Scientist: The target is a Streptococcus sanguinis NTP pyrophosphohydrolase: MTVKLISHTLIEKEGKYLLIKRSKIKRGLPNVYPSYWDIPGGSVEENELPREAALREAMEEVNQKILIDKIIHEDSQFDASKDTVFTRLVYAGRITEQRDIILVP

The starting binder is a nanobody: QVQLVESGGGLVQAGGSLRLSCAASGRTSSILIIGWFRQAPGKERDIVAAIFLLVDRTYYADSVKGRFTISRDNAKNTVYLQMNSLKPEDTAVYYCNALALGPGSPERYNSWGQGTQVTVSS

Predicted complex (target, then binder):
């Protein structure tokens, strides 16, 4: 049985939250087409800490440098089809530098 | 999983009001964000309003600010969209959507309701 960590950040600036609108077109990956909205985040990579993943995903997905204030949510579930426990960590974070918002597929 | 059922749509005169309901069932504790989208004929679905449940904050599209109000009743697992001062441009199928945590990858699941028609006549 494997445990995989996923880091998400609910990113705030001045009372507003930054979301991702997923496109219907992926980068050629054989995936299910994405949702209409999401919060930044993704899998914690090998040799990466969960907070580092949150920072990396924020830059990759929405082109923002952030500070992480605290963890605000944890949810874990077992996926029997993958023999894997997925543990999701959701952080509260803030933008440290104003950058243009980029929608990522 | 999360199931969503919308209700409350109908035909209304311009300037009128409607209240939409979205009843959630299933694994509702996993919902991070729940809200409303709309789709007019020939258009894509666009966001209307949302509640960020972890921080209890709301979002409204500019086209509906001041006219629409999103709210929730946790005891009933139901989210509402109060639509006031309706315009013909608000005519669309309104869909409830929940972004819920779930197993697998990508870990970003959106559940959709079946939609409810809102028609605003001039």

Numbering sequentially along each chain, where does the nanobody sit?

Colleague: Mostly against the target's strands. Its CDR2 covers target L10, Y17, I72, H73 and V90, CDR3 reaches H8, D38 and R88, and framework residues meet W37. Binder R27 forms a salt bridge with target D75. All structures and outcomes here are computed predictions, not laboratory measurements.

Scientist: Starting from that baseline, what about binder S105->T? This CDR3 serine grazes target K82.

Colleague: The modelled interface holds steady. T105 hydrogen-bonds to target R88 through the backbone, but the extra methyl brings no evident benefit, so serine stays.

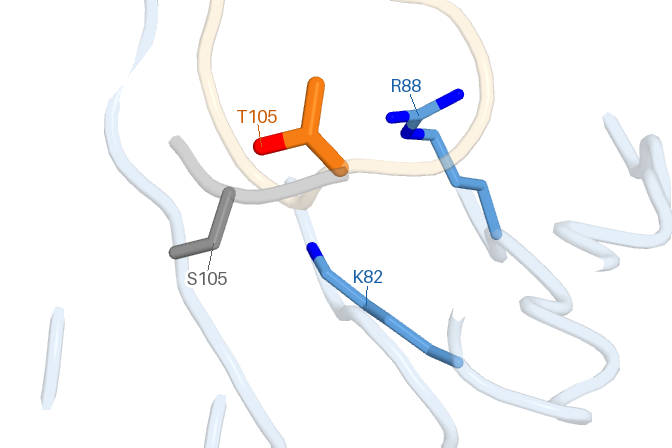
S105->T beside target K82 and R88, with old side chains gray, new ones orange and target residues blue. These views use one predicted model apiece and draw its polar contacts as dashes; some don't hold up in repeat predictions, and the text doesn't count them.

Scientist: And L54->F in CDR2, where leucine rests against target I72, H73 and V90?

Colleague: Little changes. The ring keeps only H73, and binder V55 trades target Y17 for I72. Extra bulk seems merely to rearrange the packing.

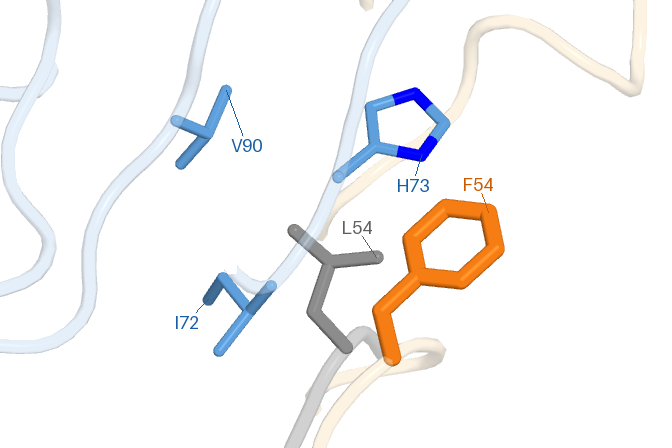
L54->F with target I72, H73 and V90.

Scientist: CDR3's R108 forms salt bridges with target D38 and E61, touches H8, bonds to G41's backbone and lies near R22. What does R108->M do?

Colleague: The modelled interface is comparable. Methionine lies against target H8, D38 and I39. Nonpolar contact and relief from R22's like charge may offset the lost salt bridges.

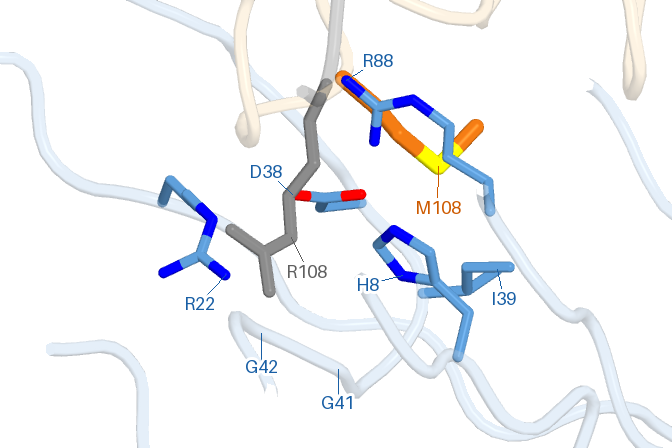
R108->M amid target H8, R22, D38 and I39.

Scientist: Suppose L32->D and L99->Y come together. CDR1's L32 skims target I39 and H73, while CDR3's L99 contacts W37 and D38.

Colleague: The modelled interface deteriorates, and the nanobody has no reliable placement. New charge or extra bulk could be responsible, but this candidate cannot separate them.

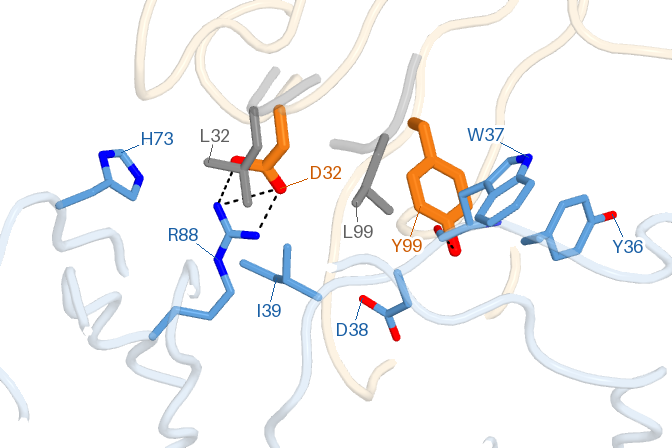
L32->D and L99->Y near target W37, D38, I39 and H73.

Scientist: What about R108->T, giving up those salt bridges to target D38 and E61?

Colleague: It comes out level with the baseline. Threonine touches and hydrogen-bonds to D38, suggesting that the positive charge is dispensable here.

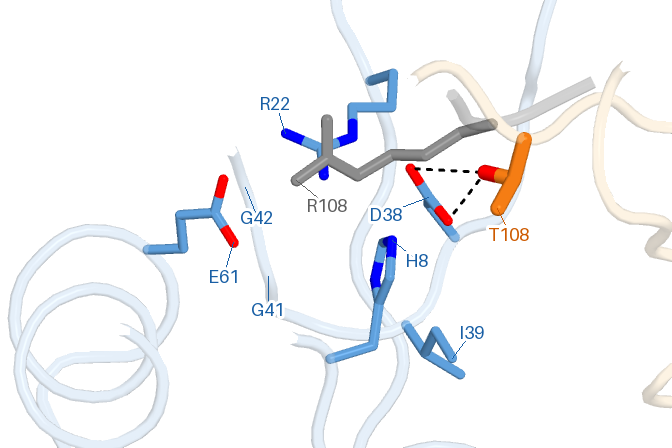
R108->T near target H8, D38 and E61.

Scientist: CDR1's S30 only brushes target D75. How does S30->R fare?

Colleague: There is no appreciable change. R30 pairs with target D75 and bonds to Q77, but binder R27 loses both partners. One arginine apparently just replaces another, close to target R88's like charge.

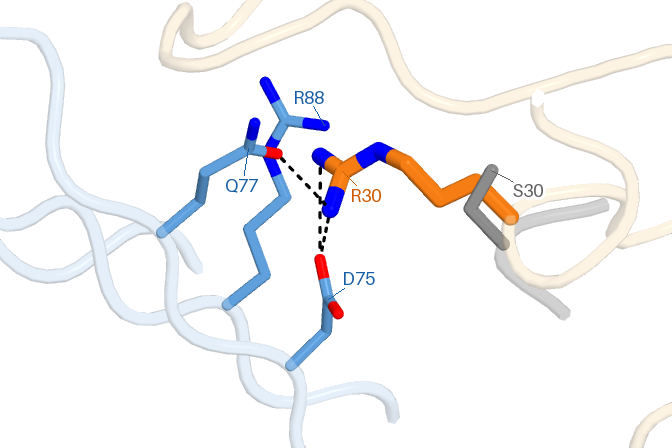
S30->R with target D75, Q77 and R88.

Scientist: Take L101->Q in CDR3, where leucine leans on target D75 and R88.

Colleague: That makes the modelled interface deteriorate. Glutamine retains only R88, while binder R27 loses its salt bridge and L54 loses target I72. The position probably prefers a nonpolar side chain.

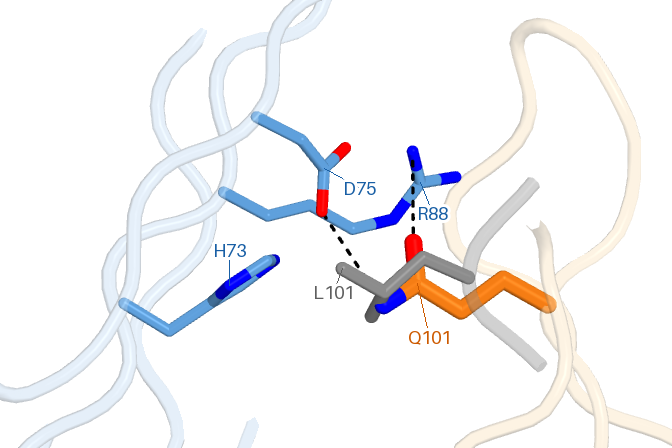
L101->Q beside target H73, D75 and R88.

Scientist: And L32->A, trimming the leucine that skims target I39 and H73?

Colleague: The modelled interface is about as good as before. Alanine makes no lasting contact, and binder R27 and L101 let go of target D75. Neither leucine's bulk nor R27's salt bridge appears essential.

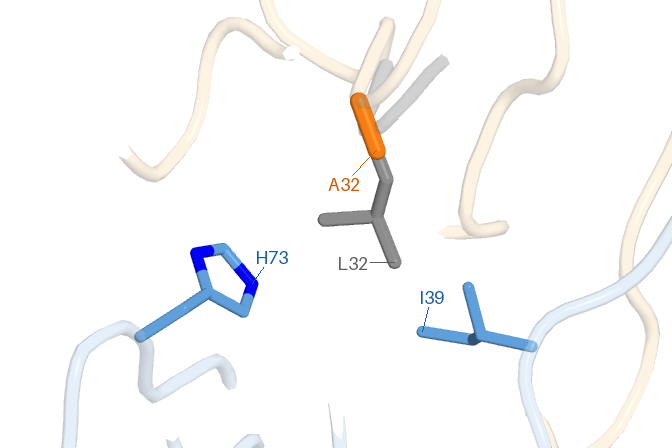
L32->A near target I39 and H73.

Scientist: What if that lightly touching leucine becomes glutamate, L32->E?

Colleague: Here the modelled interface deteriorates, with no dependable docked arrangement. Since alanine is tolerated, negative charge is the likely problem, perhaps because target D75 is nearby. That also fits the aspartate candidate.

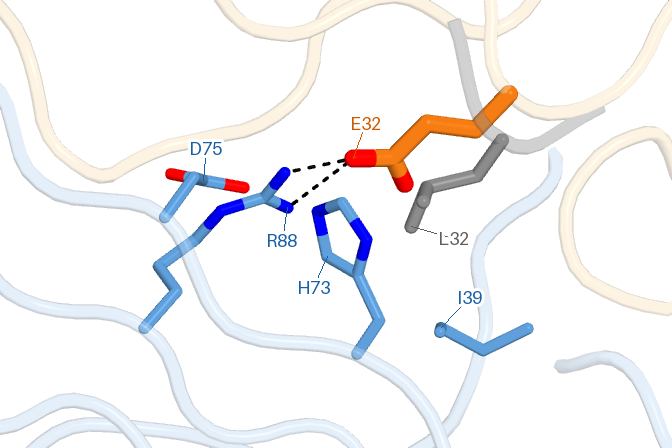
L32->E near target I39, H73, D75 and R88.

Scientist: How about R108->L, replacing the partner of target D38 and E61 with a branched hydrocarbon?

Colleague: It is effectively a tie. Leucine meets target H8 and I39, and binder P106 gains contacts with H8 and G42, which may compensate. The starting sequence remains the baseline.

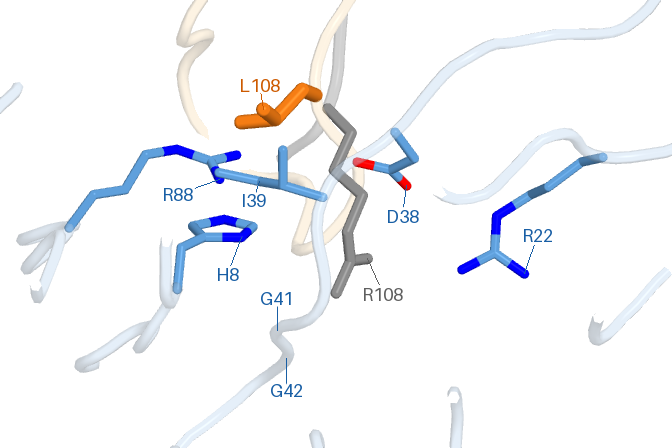
R108->L amid target H8, D38, I39 and G42.

Scientist: Consider L101->F with G104->Y, both in CDR3. L101 contacts target D75 and R88, while G104 hardly reaches D79, K82, F86 and R88.

Colleague: The modelled interface improves, making this the baseline. F101 fits against target H8, R88 and V90, and Y104 spreads over Q77, F78, D79 and F86. Broader aromatic coverage plausibly outweighs the loss of binder R27's salt bridge, though neither mutation can be credited alone.

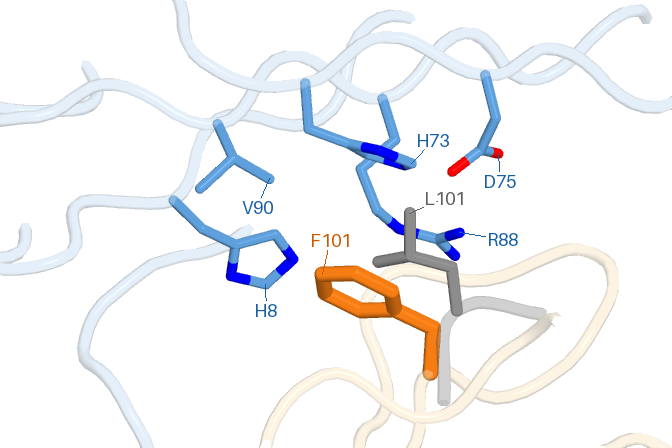
L101->F among target H8, H73, D75, R88 and V90.

Scientist: CDR2's Y59 has no consistent target contact. What happens with Y59->N?

Colleague: The modelled interface improves, and the mutation carries forward. Asparagine hydrogen-bonds to the backbone of target G15 and Y17 and touches K16, which gains a salt bridge with binder D62. The short amide seems to suit this loop, although binder Y104 loses some packing.

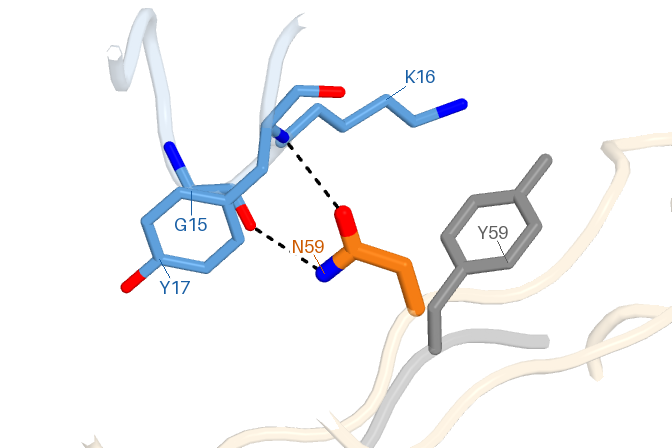
Y59->N beside target G15, K16 and Y17.

Scientist: What about I33->V with L54->F? CDR1's I33 lightly touches target L19 and I39, and L54 meets I72, H73 and V90.

Colleague: Together they make the modelled interface deteriorate. V33 has no steady contact, and F54 keeps H73 and V90 but loses I72. L54->F alone is neutral on the earlier baseline, so the shortened residue 33 is a suspect, though the combination could matter.

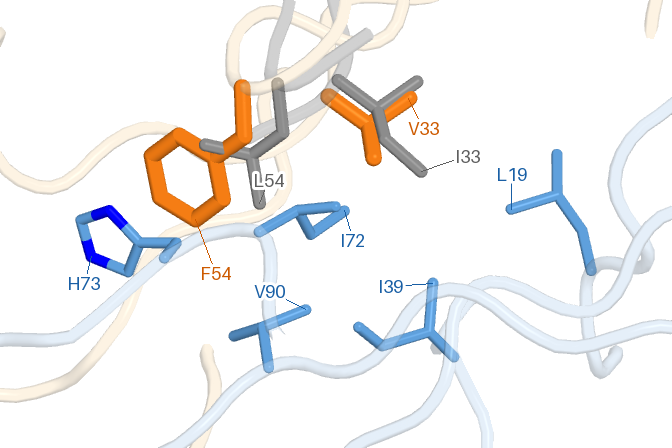
I33->V and L54->F with target L19, I39, I72, H73 and V90.

Scientist: CDR3's G102 makes a backbone hydrogen bond with target R88. What does G102->I bring?

Colleague: An improvement in the modelled interface, and a new baseline. Isoleucine preserves that bond and reaches target Y33, probably supplying nonpolar contact that glycine cannot. Binder L32, V55 and Y104 also gain packing.

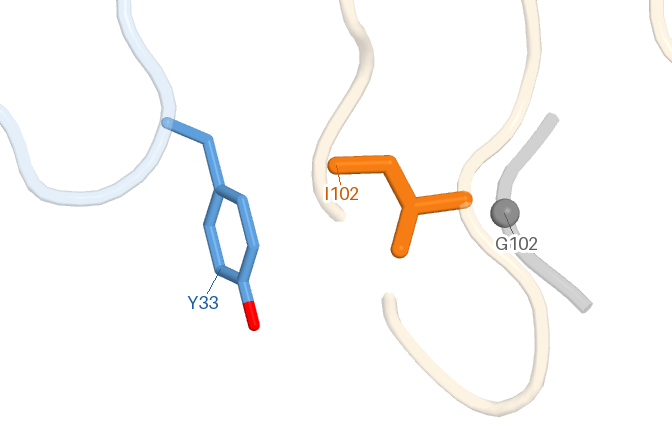
G102->I beside target Y33.

Scientist: Now L99->W with N110->L in CDR3. L99 contacts target W37 and D38, while N110 lies along S35, Y36 and W37, bonding to the backbone of the latter two.

Colleague: The modelled interface deteriorates sharply. W99 reaches target H8, D38 and I39 but leaves W37, and L110 keeps only a backbone bond with Y36. Binder F101 also loses target H8. Crowding by tryptophan, loss of the amide, or both could explain it.

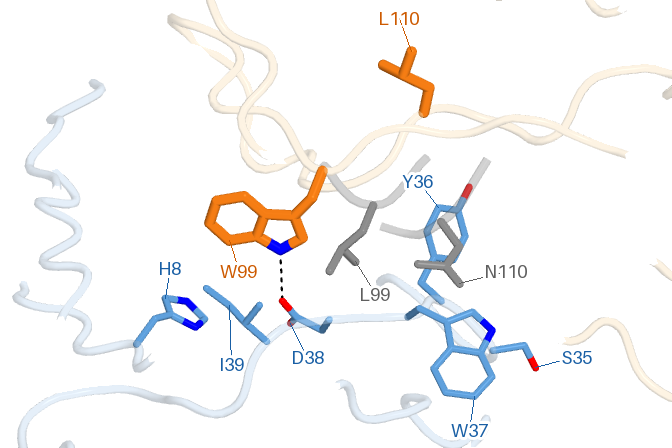
L99->W and N110->L along target H8 and S35 through I39.

Scientist: And N59->Y with I102->S? N59 bonds to the backbone of target G15 and Y17, while I102 touches Y33 and bonds to R88.

Colleague: The result is a deterioration. Y59 has no stable partner, binder D62 loses target K16, and S102 keeps the R88 bond without reaching Y33. Both mutations remove contacts associated with earlier gains, so both may contribute.

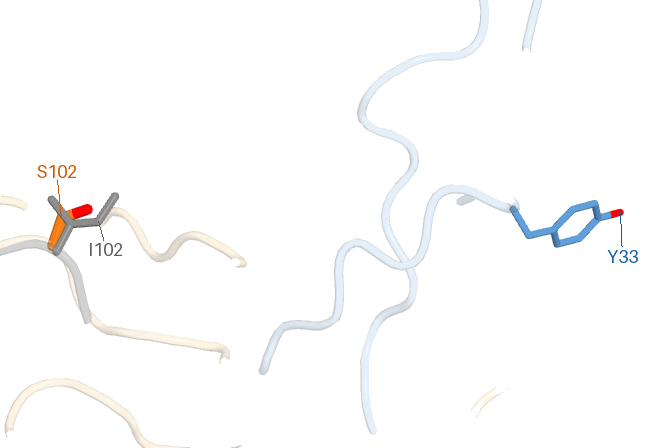
I102->S near target Y33.

Scientist: CDR2's R57 lies against target Y17. How does R57->N compare?

Colleague: The modelled interface deteriorates. Asparagine still touches Y17 and even adds a hydrogen bond, so the contacts don't explain the result. Arginine's length or charge may matter.

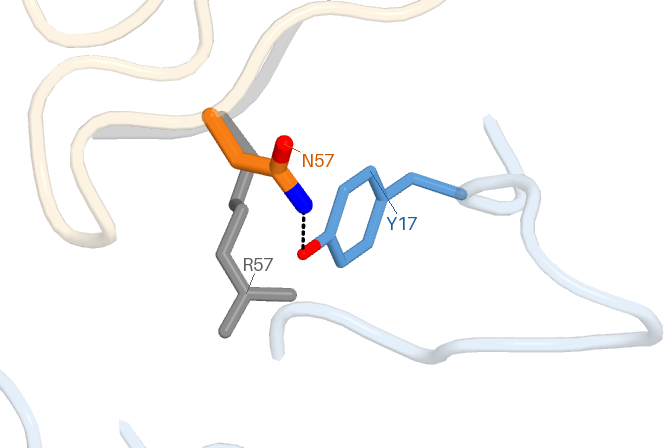
R57->N beside target Y17.

Scientist: What about P106->N with R108->H? CDR3's P106 rests on target I6 and G42. R108 now touches H8, pairs with D38 and bonds with S35, I39 and G41.

Colleague: That pair causes a large deterioration. N106 adds hydrogen bonds to target H8 and S43. H108 still bonds to D38 but loses the salt bridge and the other hydrogen bonds. Earlier replacements of R108 are tolerated, so losing proline's rigidity is a plausible cause, but the baseline differs and neither mutation is isolated.

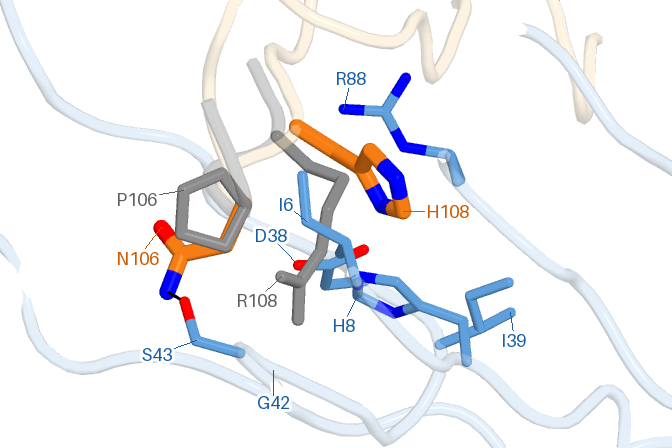
P106->N and R108->H near target I6, H8, D38, I39, G42 and S43.

Scientist: Which design is best overall?

Colleague: The one carrying Y59->N, L101->F, G102->I and G104->Y. Its modelled interface is confidently predicted and greatly improved over the start: QVQLVESGGGLVQAGGSLRLSCAASGRTSSILIIGWFRQAPGKERDIVAAIFLLVDRTNYADSVKGRFTISRDNAKNTVYLQMNSLKPEDTAVYYCNALAFIPYSPERYNSWGQGTQVTVSS

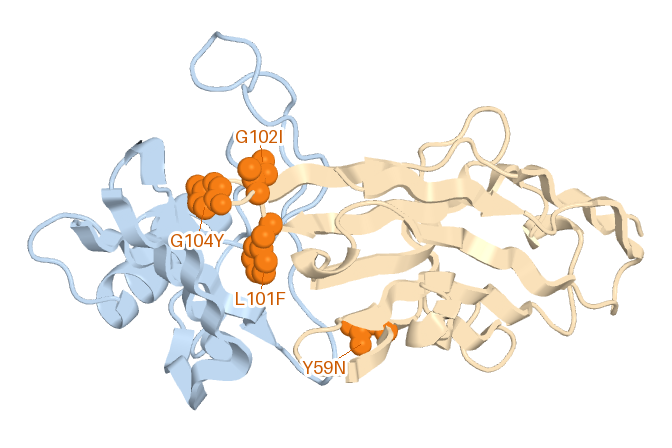
The final complex, with the target pale blue, the binder pale orange and the changed side chains as orange spheres.

Scientist: So what does this target want from a binder?

Colleague: The predictions favor nonpolar and aromatic coverage from CDR3: phenylalanine at binder 101 against target H8 and R88, together with tyrosine at 104 over Q77 through D79 and F86, plus isoleucine at 102 against Y33. In CDR2, they favor asparagine at 59 for the backbone of target G15 and Y17, arginine at 57, and a retained hydrophobic patch at 52, 54 and 55.

They argue against negative charge at binder 32, glutamine at 101 and asparagine at 57. Keeping I33, L99, P106 and N110 is prudent, though that evidence comes from paired mutations. Position 108 accepts several side chains on the starting design, and a new salt bridge or hydrogen bond does not by itself promise stronger predicted binding.